# Redesigning a nanobody against a 4Fe-4S dicluster protein

The target is a 4Fe-4S dicluster domain-containing protein from Bacillota.

Target sequence: MGKTFRRLESKGKKAVFAVSPELCKGCGLCIEKCPSQVLDWSDIIGVYGTPIVEPKRMERCTGCRICQLLCPDAAIDIIRDNKKEQKEGEGAKGMTSAASK

Starting nanobody, numbered sequentially along its chain: QVQLQESGGGLVQAGGSLRLSCAASGRTSSIYAMGWYRQAPGKERELVATIYSSGMLEYADSVRGRFTIARDNAKNTVYLQMNSLNPEDTAVYYCNALLRSRGYRPRPQYWGQGTQVTVSS

Backbone model:
């Protein structure tokens, strides 16, 4: 029995946002706390009878995972490709930027 | 008042690929979601994939990782790329459009005629 929850997904440049309408209770914490104001209420109603959340401005998503970490229902998953982060880090040289002032 | 035109079905061997298309015409600015359902002989119609106007996607568990839904915004056309097909994917595939509701009325729903997909072993 593949008892998995439904997942609605939105792909952005930095990450994939996923939410389950079977887990999201519609508390709105992720909407309030998203630093890039990506999330808002959806027309989609979850199993608890409230709107779920969706990324209405997914192009702004940085992949910070604040929404995933804050969700009390574990309804949100943020998927990032660590290989892409390694490529970007290769050019960023974080240690050198600290030395340069 | 939305019309849906499906194409792309056919016969394919197991392990093969097909791409379904569904073009929407009419009041397409009212579309809330478009997607694909399928009905195999002796079974109930089931969701395969949906794309919402916001860009959110949904897949049935049985097709996740093998099928991809995409939308061409300029043409109001959705595509279903079906890879790694197996005989259990054999079904009539129906395009579906769900429109935004007005007030508290149910969302209007439109269906295509269906296109047969047959996967031989």
């Amino acid at each position: 029995m593949g008892k998995t929850f439904r997942r609605l997904e939105s792909k952005g440049k930095k990450a994939v946002f996923a939410v389950s309408p079977e887990l999201c209770k519609g508390c709105g914490l992720c909407i309030e706390k998203c630093p890039s104001q990506v999330l808002d209420w959806s027309d989609i109603i979850g199993v608890y009878g409230t709107p779920i959340v969706e990324p209405k401005r997914m192009e702004r998503c940085t992949g910070c995972r604040i929404c995933q970490l804050l969700c009390p229902d574990a309804a949100i998953d943020i998927i990032r490709d660590n290989k892409k982060e390694q490529k970007e880090g290769e050019g960023a040289k974080g240690m050198t930027s600290a030395a340069s002032k | 008042q939305v019309q849906l035109q499906e194409s792309g079905g056919g016969l394919v061997q197991a392990g093969g690929s097909l791409r379904l298309s569904c073009a929407a015409s009419g009041r397409t600015s009212s579309i809330y979601a478009m997607g694909w359902y399928r009905q195999a002989p002796g079974k109930e119609r089931e969701l395969v994939a949906t794309i919402y106007s916001s860009g959110m996607l949904e897949y049935a568990d049985s097709v996740r990782g093998r099928f991809t839904i995409a939308r061409d915004n300029a043409k109001n056309t959705v595509y279903l790329q079906m890879n790694s097909l197996n005989p259990e994917d054999t079904a009539v595939y129906y395009c579906n459009a769900l429109l935004r509701s007005r007030g508290y009325r149910p969302r209007p729903q439109y269906w295509g005629q269906g296109t047969q997909v047959t996967v031989s072993s």

All structures here are predictions, and every gain or loss in binding is calculated from them rather than measured.

## Y32->F and E58->T

The binder's Y32, in CDR1, grazes target D43 and I44, while its E58, in CDR2, forms a salt bridge with target R6 and rests against L8. What happens when they become phenylalanine and threonine?

The modelled interface deteriorates sharply, so the starting design remains the parent sequence. No reliable pose emerges. Threonine is short and uncharged, which makes a lost salt bridge a plausible cause, although the missing tyrosine hydroxyl may contribute.

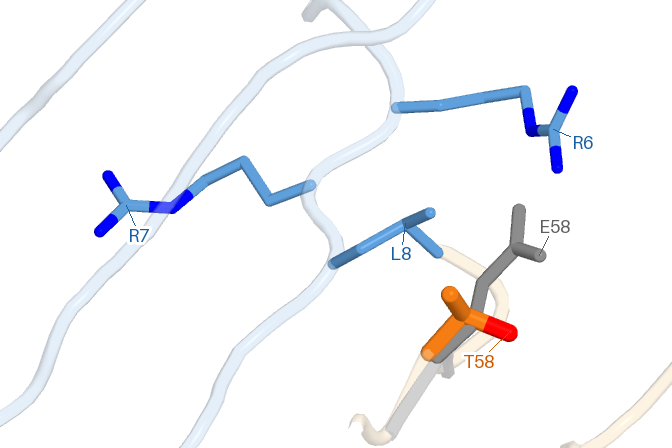
E58->T is overlaid on the parent's pose near target R6, R7 and L8, with the old side chain gray, the new one orange and target residues blue. These views use one predicted model apiece and draw its polar contacts as dashes; some don't hold up in repeat predictions, and the text doesn't count them.

## L57->I and E58->N

In CDR2, L57 shares a backbone hydrogen bond with target E9, beside E58 and its contacts with target R6 and L8. How do isoleucine and asparagine fare here?

This candidate scores far below the parent sequence and is dropped. Its placement is uncertain, but asparagine cannot supply a negative charge, and isoleucine's branching near the main chain might disturb the backbone pairing.

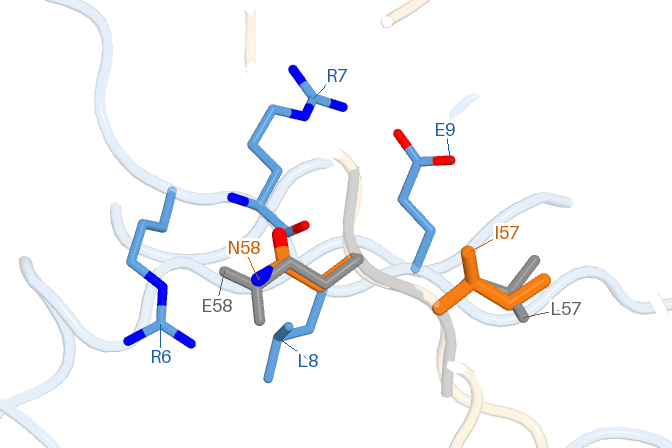
L57->I and E58->N are overlaid on the parent's pose beside target R6, R7, L8 and E9.

## M56->L and L57->Y

M56 of CDR2 lies among target L8, E9, F17, E54 and P55, whereas the binder's L57 holds target E9 through its backbone. What do leucine at 56 and tyrosine at 57 do?

The modelled interface improves, and both changes enter the parent sequence. The pose shifts, with L56 retaining methionine's partners except F17. Y57 keeps the backbone bond, lies along target E9, S10 and K11, and hydrogen-bonds to the K11 backbone. The ring's broader surface probably helps, though the two changes cannot be credited separately.

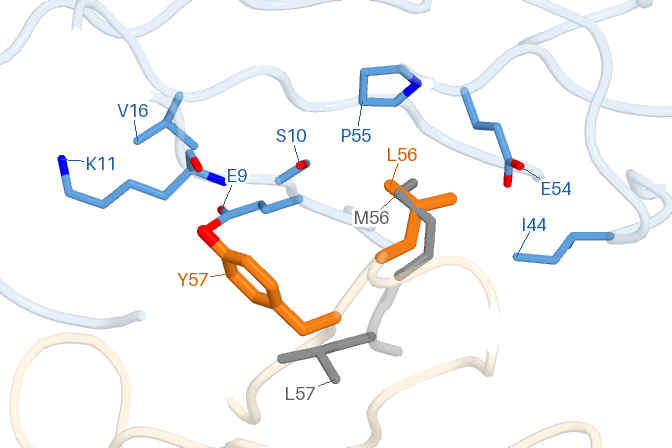
M56->L and L57->Y appear with target E9, S10, K11, E54 and P55.

## Y52->F and L56->G

Y52 of CDR2 now hydrogen-bonds to target R6 and touches L8 and I44. The binder's L56 nestles against target L8, E9, E54 and P55. What follows from phenylalanine at 52 and glycine at 56?

The pair is strongly disfavored by the calculation and is not kept. No dependable binding geometry is found. Removing a bonding hydroxyl and an entire hydrophobic side chain presumably leaves CDR2 poorly anchored, and glycine may also loosen the loop.

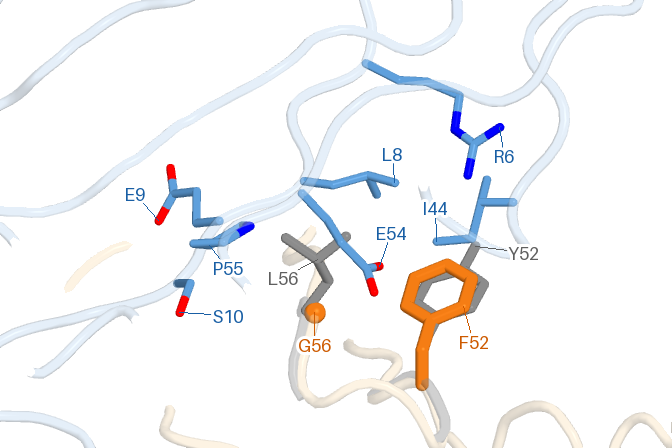
Y52->F and L56->G are overlaid on the parent's pose near target R6, L8, E9, I44, E54 and P55.

## G55->P and E58->T

G55 of CDR2 only brushes target E9, while the binder's E58 meets target R6 and L8. How does the loop respond to proline and threonine?

The combination is predicted to be severely damaging and is discarded, with no trustworthy pose to inspect. Proline forbids many backbone angles open to glycine, so it may distort the turn, but losing the charge at 58 could be enough.

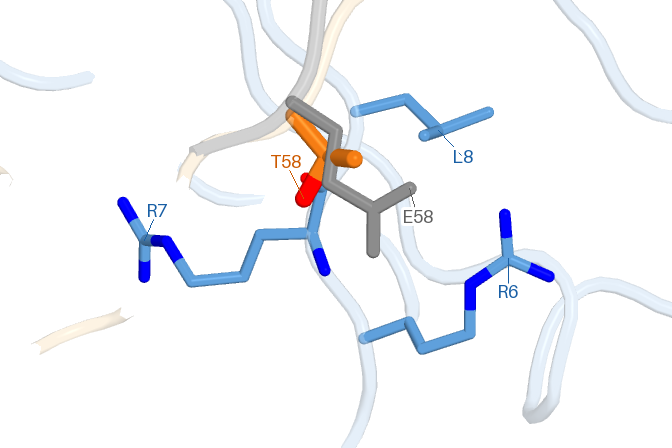
E58->T is superimposed on the parent's pose with target R6, R7 and L8.

## Y32->K and Y59->D

The binder's Y32 now rests on target D43 and I44, and Y59 of CDR2 lightly touches target S100. What comes of making both charged, as lysine and aspartate?

The candidate falls far below the parent sequence, which stands. Lysine might have paired with target D43, but the prediction settles on no clear complex. Perhaps the aromatic surfaces matter, or the new charges cost too much to remove from water.

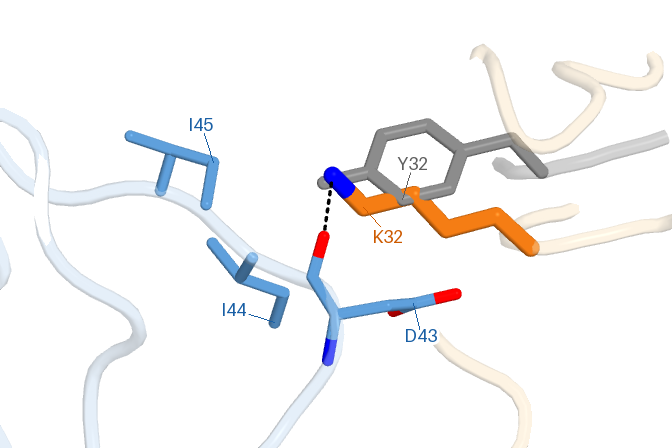
Y32->K is shown with target D43, I44 and I45.

## Y32->D and Y57->S

The binder's Y32 contacts target D43 and I44, and its Y57 runs along target E9 to K11, bonding to the backbone at both ends. What if aspartate and serine take their places?

The calculation heavily disfavors this candidate, and it is set aside. The binder cannot be placed with confidence. Aspartate may repel target D43, while serine could keep a backbone bond but hardly cover the same surface as a ring.

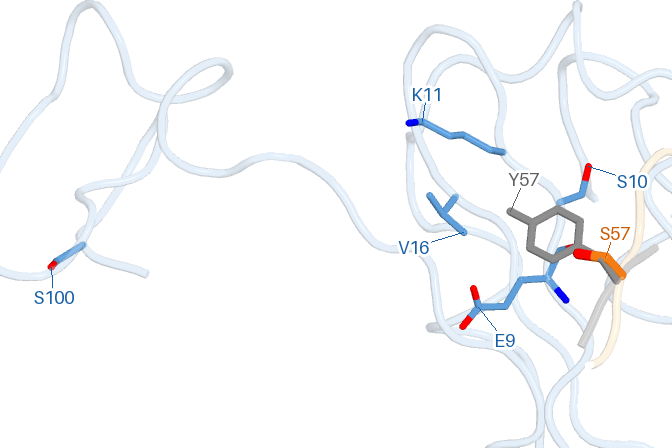
Y57->S is shown with target E9, S10, K11, V16 and S100.

## Y32->W and E58->T

Suppose the binder's Y32, against target D43 and I44, grows to tryptophan, while its E58, against target R6 and L8, becomes threonine. Which way does the prediction move?

The modelled interface deteriorates, and the parent sequence is retained. W32 keeps the same partners. T58 still touches target L8 and hydrogen-bonds to the R7 backbone, but the salt bridge is gone, and the binder's Y52 loses its hold on target R6 and L8. This suggests that E58 may help organize its surroundings.

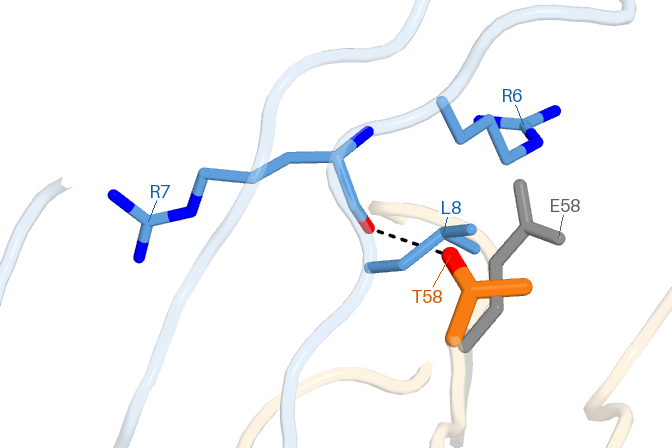
E58->T appears near target R6, R7 and L8, with the old binder overlaid on the new pose.

## L56->R and E58->I

The binder's L56 sits among target L8, E9, E54 and P55, and its E58 meets target R6 and L8. What results from arginine at 56 and isoleucine at 58?

These changes are predicted to be highly damaging, and neither survives. There is no convincing pose. Despite the nearby glutamates, arginine may fit poorly into a partly hydrophobic site, and isoleucine offers target R6 no countercharge.

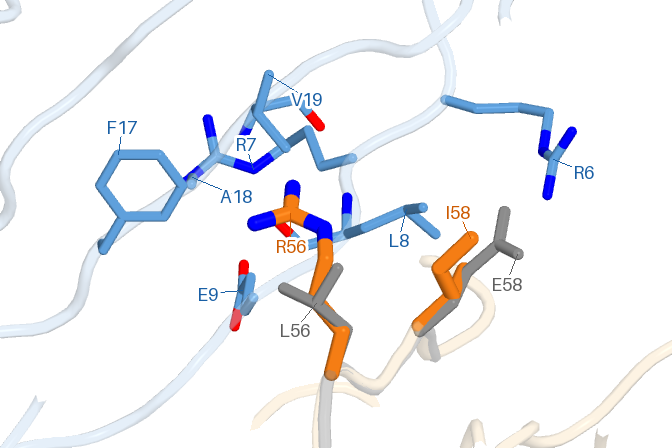
L56->R and E58->I are overlaid on the parent's pose near target R6, L8, E9, F17 and V19.

## L98->E and R102->E

Neither L98 nor R102, both in CDR3, makes lasting contact with the target. What is the effect of turning both into glutamate?

This candidate scores above the parent sequence and replaces it. Neither glutamate finds a steady partner, so contacts do not explain the gain. One possibility is that a more negative binder suits a target whose sequence is positively charged overall.

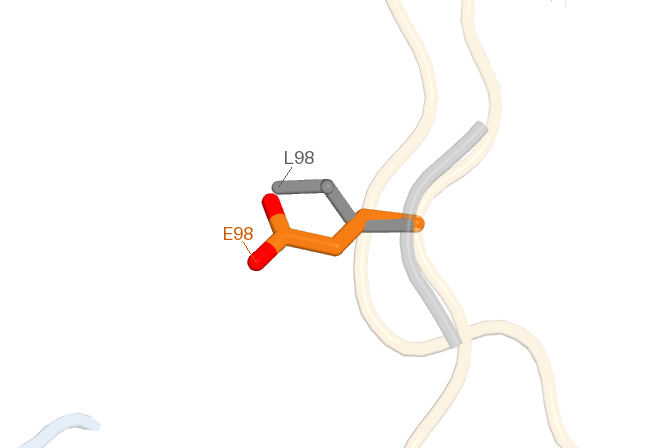
L98->E is shown with no target residue close enough to draw.

## E58->D and R100->S

The binder's E58 leans on target R6 and L8 and pairs its charge with R6, while R100 of CDR3 forms a salt bridge with target D43. How do aspartate and serine compare?

The modelled interface deteriorates greatly, so both are rejected. D58 preserves the salt bridge and the contact with target L8, whereas S100 scarcely reaches target D43. The broken CDR3 charge pair is the visible loss, though aspartate's shorter reach may also strain the fit.

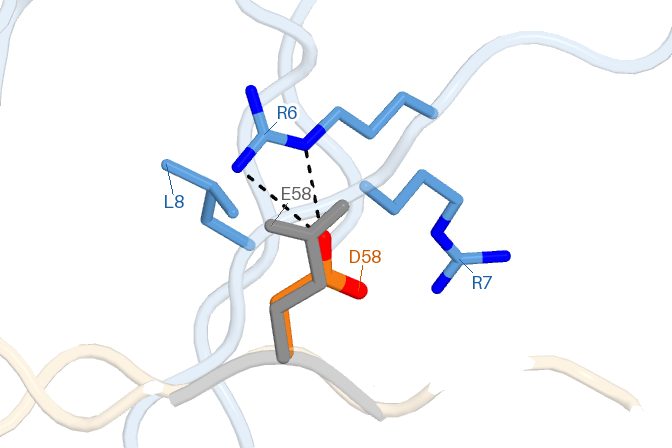
E58->D appears beside target R6, R7 and L8, with the old binder overlaid on the new pose.

## Y57->N and R100->L

The binder's Y57 pairs with the backbone of target E9 and covers E9, S10 and K11, while its R100 bridges to target D43. Where do asparagine and leucine leave the design?

It scores far below the parent sequence and goes no further. No pose is well supported. The likely costs are the aromatic surface at 57 and the positive charge at 100, in unknown proportions.

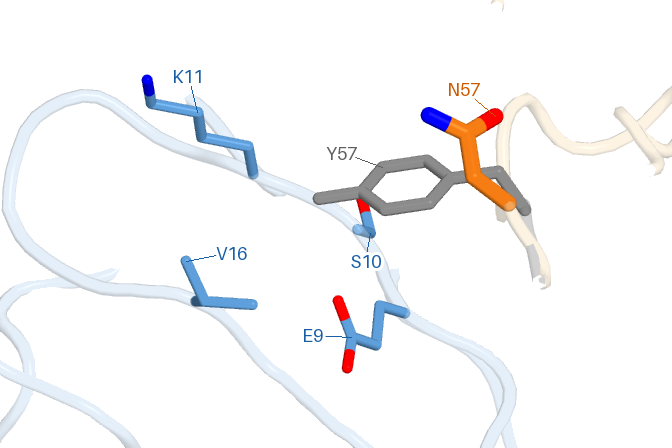
Y57->N is overlaid on the parent's pose near target E9, S10, K11 and V16.

## S54->Y and R100->K

S54 of CDR2 hydrogen-bonds to target E54, and the binder's R100 pairs with target D43. What should we expect from tyrosine and lysine?

The pair is predicted to be tolerated, scoring about level with the parent sequence, which stays. Y54 lies against target E54 and K56, but K100 only skims D43. Elsewhere, the binder's Y32 and R107 gain hydrogen bonds to the backbones of target I44 and D43 respectively, its L56 gains contact with target P55, and its Y52 loses the bond to target R6. Gains and losses may simply cancel.

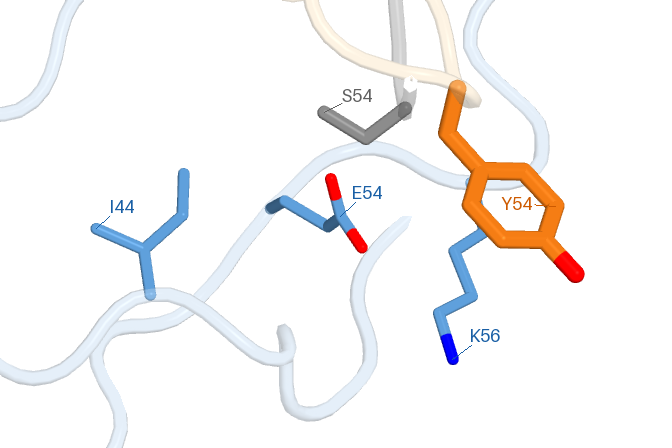
S54->Y is shown with target I44, E54 and K56.

## Y57->F and E58->Y

The binder's Y57 lines target E9 to K11, next to E58 with its salt bridge to target R6 and contact with L8. How does a phenylalanine followed by a tyrosine perform?

It is strongly disfavored by the calculation and is left behind. F57 keeps the backbone bond and touches target E9 and S10, but no longer K11. Y58 rests on target R6 without the salt bridge or the L8 contact, suggesting that a ring is a poor substitute for charge here.

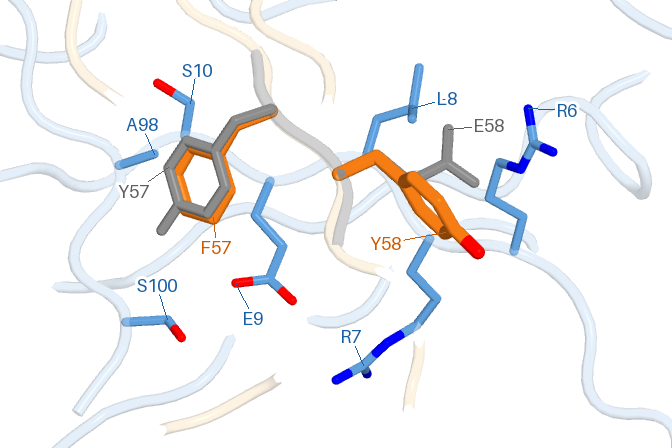
Y57->F and E58->Y appear near target R6, L8, E9 and S10, with the old binder overlaid on the new pose.

## L56->K and E58->D

The binder's L56 touches target L8, E9 and E54, and its E58 engages target R6 and L8. What happens with lysine at 56 and aspartate at 58?

The modelled interface deteriorates severely, leaving the parent sequence in place. The pose is unresolved. As with arginine earlier, a charge at 56 may be costly to bury, although position 58 changes in both cases.

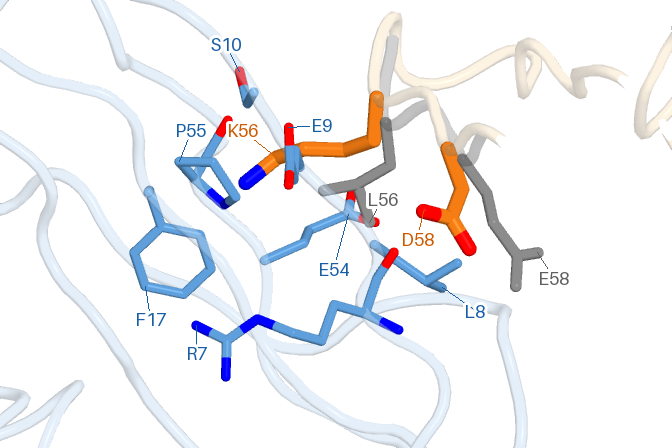
L56->K and E58->D are overlaid on the parent's pose near target L8, E9, F17, E54 and P55.

## Y57->F and R100->Y

Consider again the binder's Y57, along target E9 to K11, and its R100, paired with target D43. What do phenylalanine and tyrosine bring?

The candidate scores below the parent sequence and is not adopted. F57 holds the backbone bond and trades target K11 for A98 and A99. Y100 touches target D43 and hydrogen-bonds to it, but this neutral bond may be worth less than the salt bridge. The missing hydroxyl at 57 could also matter.

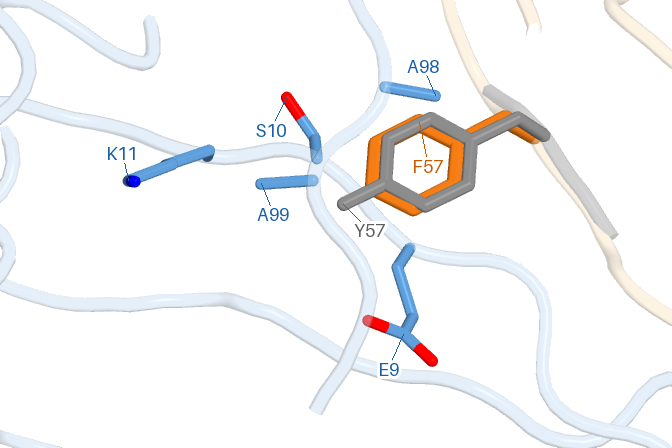
Y57->F appears with target E9, S10, K11, A98 and A99, with the old binder overlaid on the new pose.

## Y32->S and S54->Y

The binder's Y32 rests on target D43 and I44, and its S54 hydrogen-bonds to target E54. What if the two positions exchange side chains?

The exchange is predicted to be advantageous, and both changes are kept. S32 hydrogen-bonds to target D43, and Y54 lies against target E54 and K56. The binder's L56 gains target V19 and P55, its F67 backbone bonds to target S100, and its Y52 loses the bond to target R6. A small neutral donor may suit D43 while the ring covers two long side chains, but neither change is tested alone.

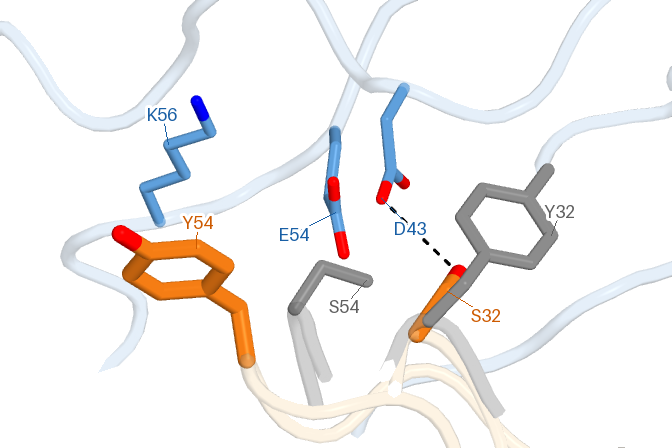
Y32->S and S54->Y appear with target D43, E54 and K56, with the old binder overlaid on the new pose.

## The resulting design and the target's preferences

The best design carries Y32->S, S54->Y, M56->L, L57->Y, L98->E and R102->E. It scores far above the start, and its interface is predicted with moderate confidence.

Final sequence: QVQLQESGGGLVQAGGSLRLSCAASGRTSSISAMGWYRQAPGKERELVATIYSYGLYEYADSVRGRFTIARDNAKNTVYLQMNSLNPEDTAVYYCNAELRSEGYRPRPQYWGQGTQVTVSS

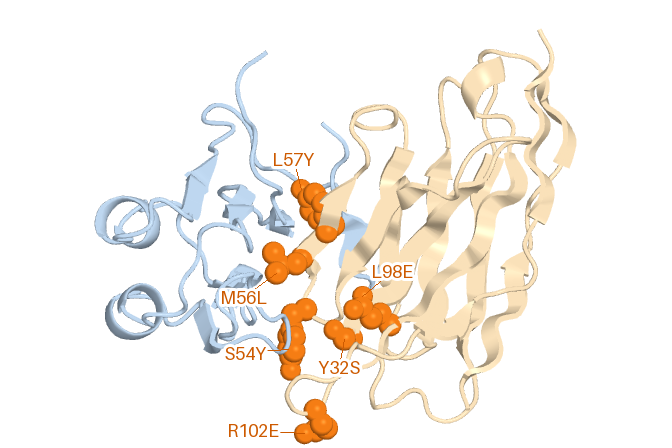
The final complex shows the target in pale blue and the binder in pale orange, with side chains that differ from the start as orange spheres.

The predictions favor an interface centered on CDR2. They prefer glutamate at 58 facing target R6, an uncharged hydrophobic residue such as leucine at 56 against target L8, V19 and P55, and tyrosine at 57, pairing with the backbone of target E9 and covering the adjacent surface. Tyrosines at 52 and 54 flank this core.

Around target D43, the favored design places serine at 32 and arginine at 100, while its glutamates at 98 and 102 help as a pair without steady contacts. The binder's Y59 and framework residues, including I69 and R71 through their backbones, hold the target's M95 to S100 stretch, a region these candidates hardly probe.

Because changes always come in pairs, each preference is an inference. With that caution, the predictions argue against replacing the binder's E58, even with aspartate, putting glycine or a positive charge at 56, shrinking 57 to a small polar residue, or removing the charge at 100.